The starting design was a 113-residue nanobody that lay across the helices of its target, large ribosomal subunit protein uL29 from the Parcubacteria group, touching them with all three CDR loops and part of its framework. All structures and binding outcomes described here were predicted from a computer model of the interface, and none was measured.

Target sequence: MWIRIICIAMKIKELREKTENELKAALKENREKLRQMKFSLAANQLKNSREISKVKKNIAQILTLLQEKIPEGK

Starting nanobody: DVQLVESGGGLVQPGGSLRLSCAASESIDDFYLDAWYRQGPGEQRELVAVIIDEDFTHYADSVKGRFTISRDNAKNMVYLLMSNLRPEDTAVYYCNRDGDRPWGQGTQVTVSS

Computed backbone of the complex, before any changes:
Amino acid sequence: MWIRIICIAMKIKELREKTENELKAALKENREKLRQMKFSLAANQLKNSREISKVKKNIAQILTLLQEKIPEGK
Amino acid sequence: DVQLVESGGGLVQPGGSLRLSCAASESIDDFYLDAWYRQGPGEQRELVAVIIDEDFTHYADSVKGRFTISRDNAKNMVYLLMSNLRPEDTAVYYCNRDGDRPWGQGTQVTVSS
């Protein structure tokens, strides 16, 4: 059975509206999604491996924006 | 519990090159995310480069084409090769795997004539 995981690339302007805590939650979610997709790929159960690259791109964008949020008030 | 130690910084002239190293205290599973950040005087820390697994890299626009992130899994090392350095690259450079704390002491890069 093939598992198809659909990942929508997140737009930078939508990510900029998130709080630091929301960005941390999104990062955790995307890292877990990536882990699951890699497990499914290794088990020969992931049909569209291009989605892995989209999740990696989401992670990079979130990391960029977290640095803009974290120094506030400090 | 992974500790990351940055090294390789120094004083270099504009146009010069440096290779920064990040040593990890232990190996981790096959899923790797490693990143370099920098913080210049009076500035916010910014993401410089990220490598995920062995096939995905991403760079800040300000360093694209000049910096290269790489990883040596056998040595548990992450590198940042910096070329054509400019005064605005002057900063303390940090490596981090999760984009979260704690941060190491970093390694100072100073680009000055």

Residues are numbered sequentially along each chain, not by an antibody scheme. In CDR1, the binder's F31 rested against target R31, L34 and K38, and its L33 against target I59 and L63. In CDR2, V50, I52, F56 and H58 covered the target helix from K56 to A60. Three binder aspartates formed salt bridges: D53 with target K38 and K56, D55 with K56, and D98 of CDR3 with R31. Framework residues Y37, R45 and L47 met the target around L63, T64 and Q67. This design was the first reference, and any variant that improved on the reference took its place.

The variant F31Y+I52V+D55N was predicted to bind far worse, and it could not be placed reliably on the target. It added a hydroxyl to the ring beside target L34, shortened the side chain against I59 and neutralized a partner of K56. Any of these could have been responsible.

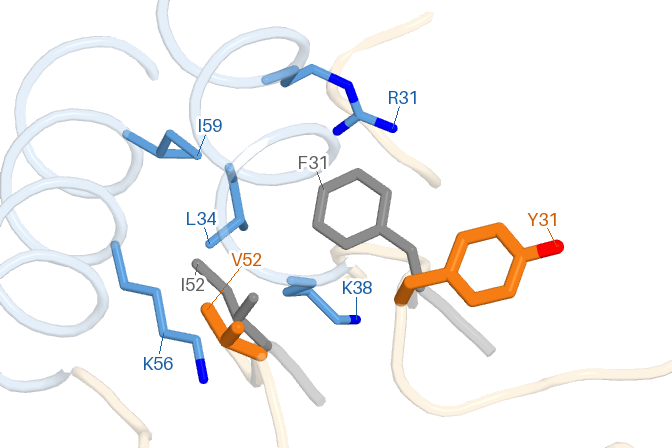
F31Y and I52V overlaid on the earlier pose near target R31, L34, K56 and I59, with old side chains gray, new ones orange and target residues blue. Throughout, dashed lines are the polar contacts of just the one model drawn; the description keeps to bonds found in a majority of the models.

D30E+F31Y+Y32K+D53T was predicted to destabilize the complex and left its geometry uncertain. Binder D30 and Y32 had made little or no contact, whereas D53 had bridged target K38 and K56. Threonine cannot supply that charge, a plausible cost that could not be separated from the other replacements.

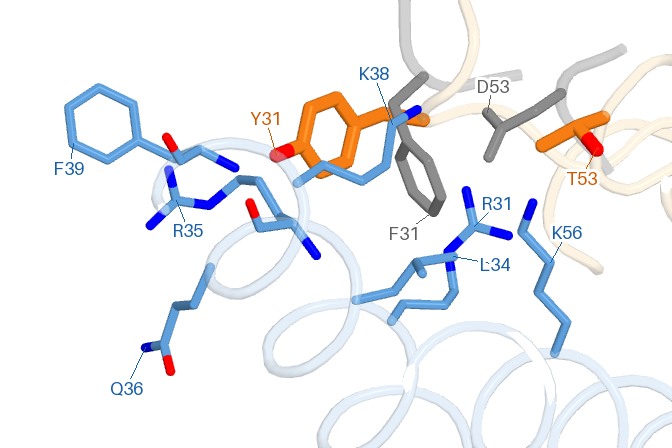
F31Y and D53T on the earlier pose, with target R31, L34, K38 and K56.

With I52A+D53L+D98S, predicted binding was much worse, and no dependable pose emerged. The replacements removed carboxylates paired with target R31, K38 and K56, along with most of the side chain lying against I59. Charge pairing and nonpolar fit probably both suffered.

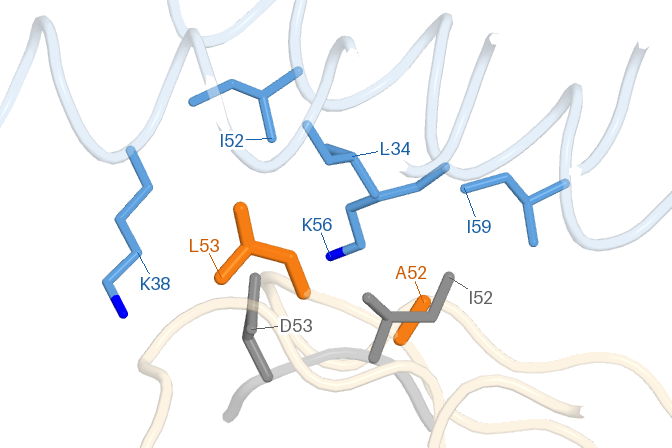
D53L and I52A beside target K38, K56 and I59.

D55Y was predicted to destabilize the complex severely. The aspartate had formed a salt bridge with target K56, and with tyrosine there the binder had no well-defined position. This single replacement showed that the site mattered, presumably through its charge, although the bulk of the ring may also have interfered.

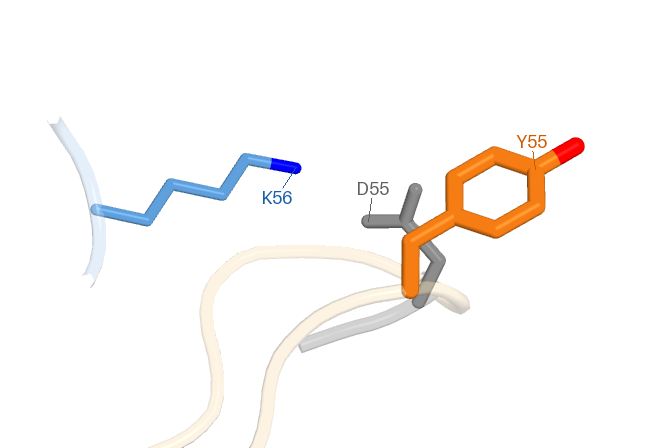
D55Y on the earlier pose, next to target K56.

Y32R was predicted to bind better and became the reference. Neither tyrosine nor arginine at this CDR1 position held a steady contact with the target. Elsewhere, binder D98 came to rest against target L27, but the contacts offered no direct explanation for the gain.

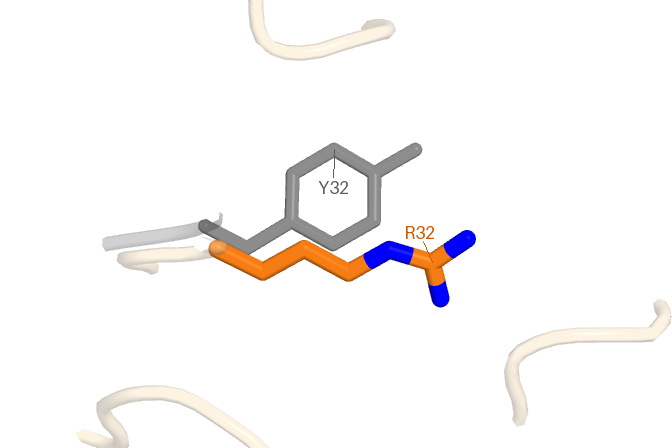
Y32R, with no target residue near enough to be drawn.

Far worse binding was predicted for F31I+D53E+F56T+R97S, whose placement was unresolved. Losing binder R97 removed a positive charge close to target R31, which might have helped. However, the variant also gave up the rings lying against target L34 and A60 and lengthened the acid that bridged K38 and K56.

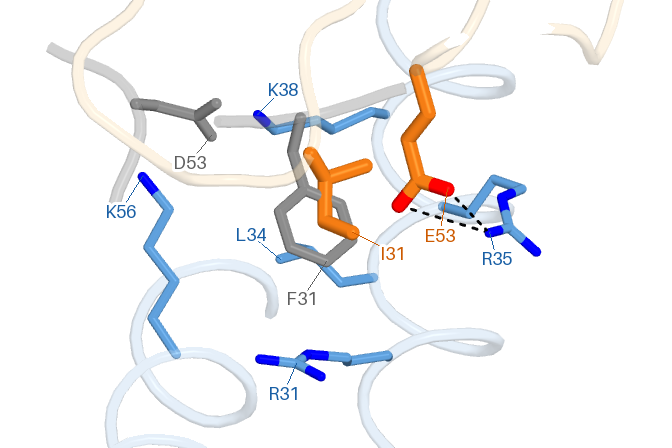
F31I and D53E near target R31, L34, K38 and K56.

F31L+L33I+H58F was predicted to stabilize the complex, and all three replacements were carried forward. Binder L31 kept the contacts with target R31 and L34 but leaned on R35 instead of K38. Binder I33 met target R31 and I59, where leucine had met L63, and F58 covered target A60 as histidine had. Framework W103 gained contact with target Q67, while binder D30 and D53 lost their close packing against R35 and K56, respectively. The aliphatic pair may have fitted better between the target helices, though no replacement was isolated.

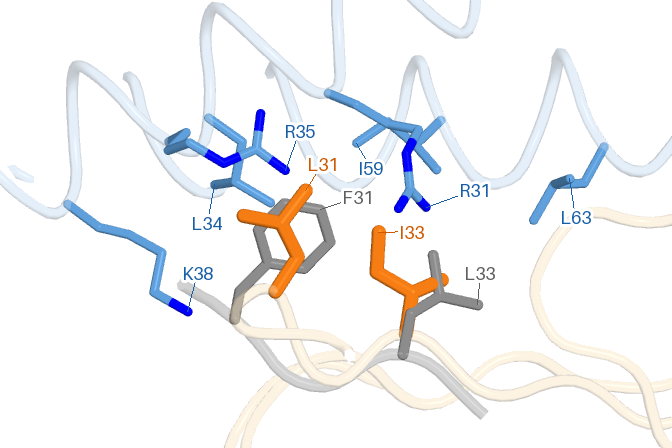
F31L and L33I among target R31, L34, R35, I59 and L63.

I52K+D53E+F58A was predicted to bind much worse and yielded no trustworthy structure. Binder I52 had lain against target I59 and K56, so a lysine there would put positive charge beside both a hydrophobic residue and another lysine. The longer acid at 53 may have added to the cost. The variant also lost the ring over target A60.

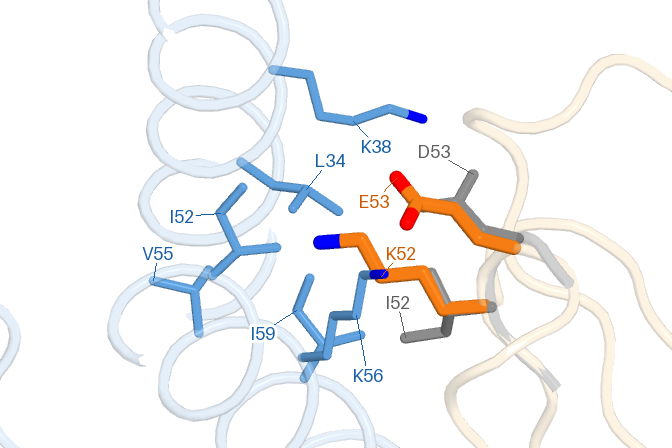
I52K and D53E on the earlier pose, with target K38, K56 and I59.

Better binding was predicted for D30N+D34E+D100L+R101G, which became the reference. In CDR3, D100 had formed a salt bridge with target K24, whereas L100 lay against both K24 and L66. Binder N30 kept a backbone hydrogen bond with target K38 but lost the aspartate's salt bridge to R35. Binder positions 34 and 101 made no lasting contact before or after. The new nonpolar contacts may have contributed, since the long hydrocarbon stem of a lysine is itself a good partner for leucine, but the four replacements were only tried together.

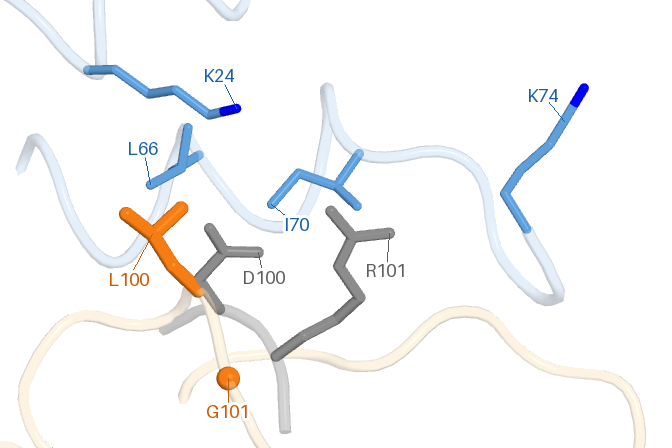
D100L and R101G with target K24, L66 and I70.

R32L+I33K+I52E was predicted to destabilize the complex greatly, and no clear binding mode remained. Binder R32 had only grazed target K38, but both isoleucines had touched target I59. Burying charged groups against that hydrophobic side chain would probably be costly, because they must shed their water.

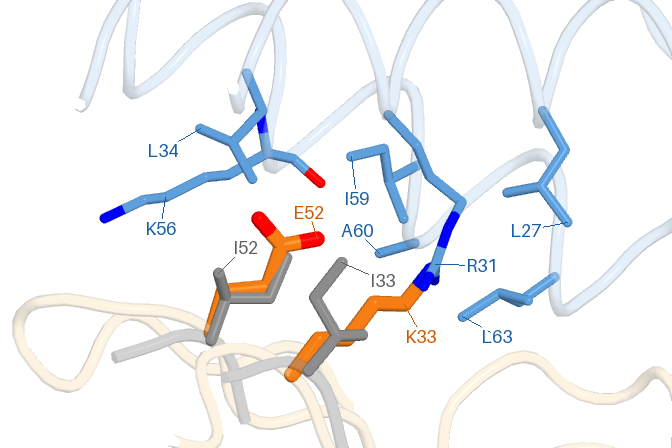
I33K and I52E on the earlier pose, near target R31, K56 and I59.

L31M+I33L+R97S+L100Y was predicted to bind worse. Binder M31 retained only target L34 from leucine's contacts, and L33 merely brushed target R31, I59 and L63. The salt bridge from binder D29 to target R31 disappeared, as did the contacts of binder L47 with L63 and V50 with A60. Because S97 and Y100 preserved their predecessors' contacts, a looser CDR1 fit seemed the likelier cause.

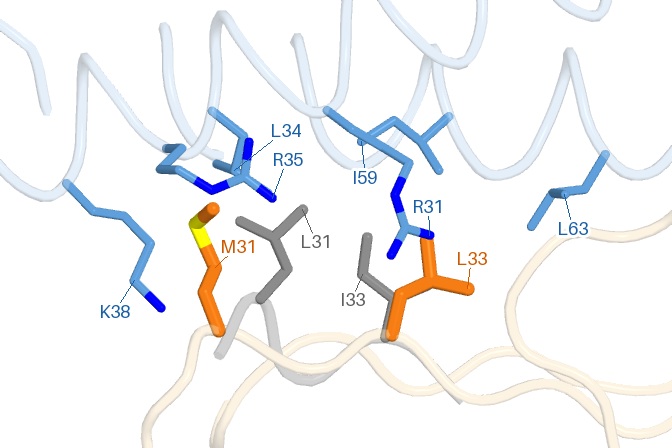
L31M and I33L beside target R31, L34, I59 and L63.

For D29R+I52F+F56I+D98G, the prediction was far worse binding with no settled orientation. Binder D29 had paired with target R31 and R35, so arginine would turn attraction into repulsion. Swapping the branched and aromatic side chains in CDR2 may also have spoiled the fit around target K56, even though both positions stayed hydrophobic.

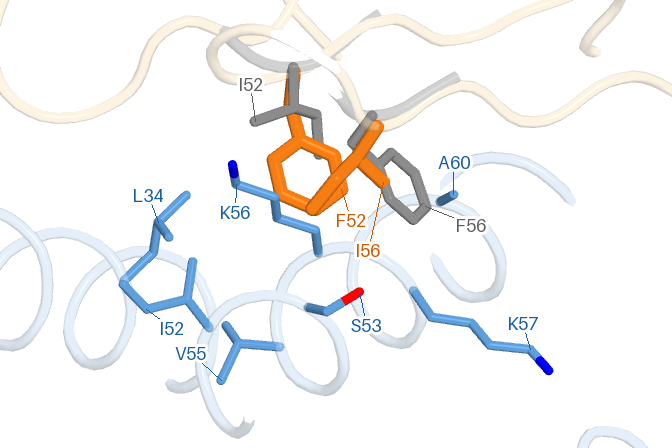
I52F and F56I on the earlier pose, with target K56, K57 and A60.

I52V+D53E+D55G+F58R was predicted to destabilize the complex strongly, and the binder shifted. Its V52 touched target K56 and K57 but no longer I59. Its E53 left K38 and K56 for a salt bridge with K57 and a hydrogen bond with S53, while G55 held no contact. Binder R58 reached target Q61 and T64 in place of A60, and CDR1 found new partners while losing contacts with target R31. The new interactions apparently did not make up for the old ones.

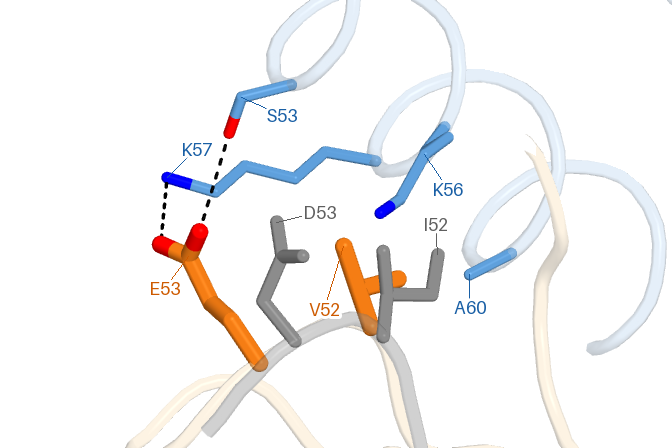
I52V and D53E near target S53, K56 and K57, with the old binder overlaid on the new pose.

R32K+I52A+F56W+G99T was predicted to bind far worse, and its position on the target remained in doubt. Alanine removed most of the side chain that had met target K56 and I59, while tryptophan enlarged the ring against K56, K57 and A60. Threonine may also have constrained CDR3 where glycine had made a backbone hydrogen bond with target Q67.

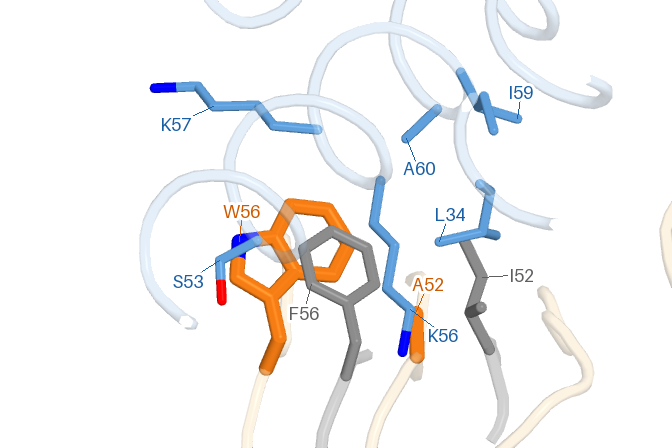
F56W and I52A beside target K56, K57, I59 and A60.

L31D was predicted to bind worse. The aspartate gained a salt bridge to target R31 but gave up leucine's close fit against R31, L34 and R35 and its backbone hydrogen bond with K38. Although ringed by positive charges, this patch appeared to favor a nonpolar side chain that could cover L34 and the arginine stems.

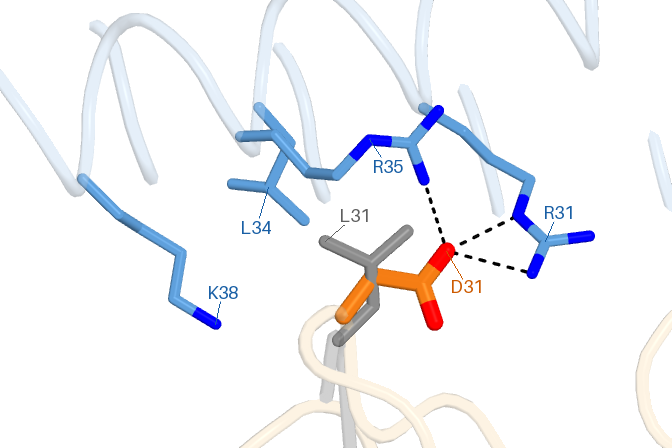
L31D among target R31, L34, R35 and K38.

F58L left predicted binding about the same, and the reference was kept. Leucine covered target A60 as phenylalanine had, suggesting that this contact did not require an aromatic ring.

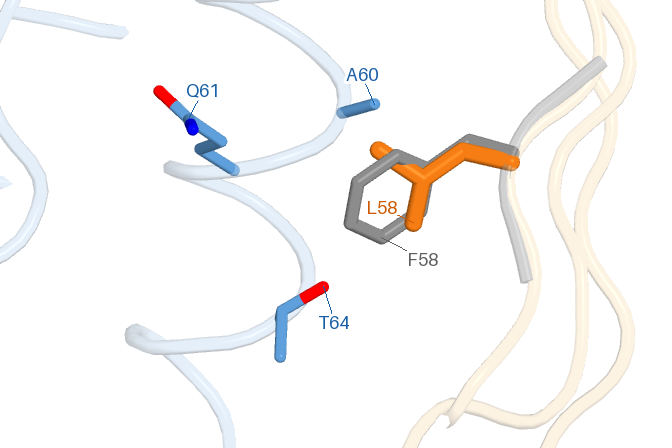
F58L with target A60, Q61 and T64.

With F58S, the predicted stability of the complex was also essentially unchanged, and phenylalanine stayed. The small, polar serine scarcely reached target A60, so the contact from this position probably contributed little.

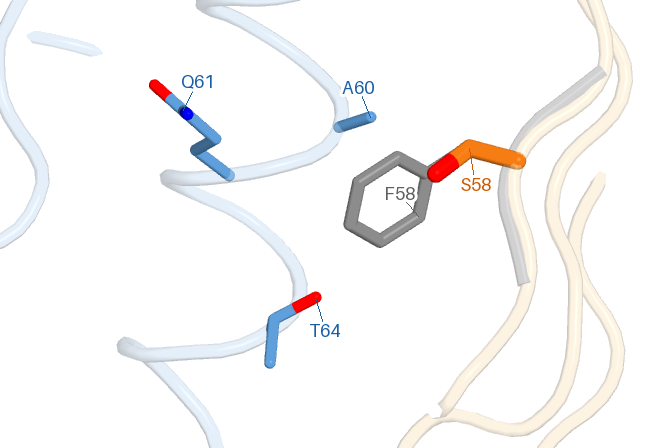
F58S with target A60, Q61 and T64.

The best design overall was the last reference, which carried D30N+F31L+Y32R+L33I+D34E+H58F+D100L+R101G. It was predicted to bind far better than the starting design, and its interface was modelled with confidence.

Final nanobody: DVQLVESGGGLVQPGGSLRLSCAASESIDNLRIEAWYRQGPGEQRELVAVIIDEDFTFYADSVKGRFTISRDNAKNMVYLLMSNLRPEDTAVYYCNRDGLGPWGQGTQVTVSS

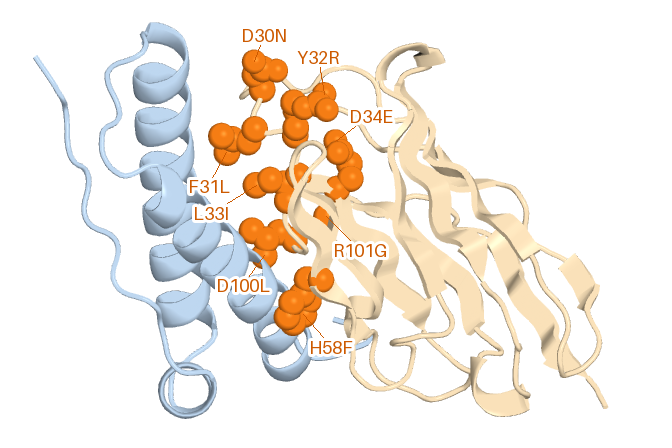
The whole final complex, with the target pale blue, the binder pale orange and the side chains that differ from the start as orange spheres.

The predictions favored a binder that covered the target's hydrophobic residues with closely fitting side chains and met the surrounding positive charges with aspartates. The nonpolar contacts came from binder L31 on target L34 and its neighboring arginines, I33 and I52 on target I59, F56 on target K56, K57 and A60, and L100 on target K24 and L66. Framework Y37, L47 and W103 extended this surface along target L63 to Q67. The charge pairs joined binder D29 to target R31 and R35, D53 to target K38 and K56, and D55 to target K56. Of these positions, only 31 and 55 were probed by single replacements. Arginine was preferred to tyrosine at binder position 32 for no evident reason, while position 58 accepted phenylalanine, leucine or serine.

The predictions argued against charged side chains at binder positions 31, 33 and 52, and against removing the aspartates at 29, 53 and 55. Even conservative changes in CDR2 looked risky: every variant that altered I52, D53 or F56 was predicted to bind worse, although each carried other replacements too.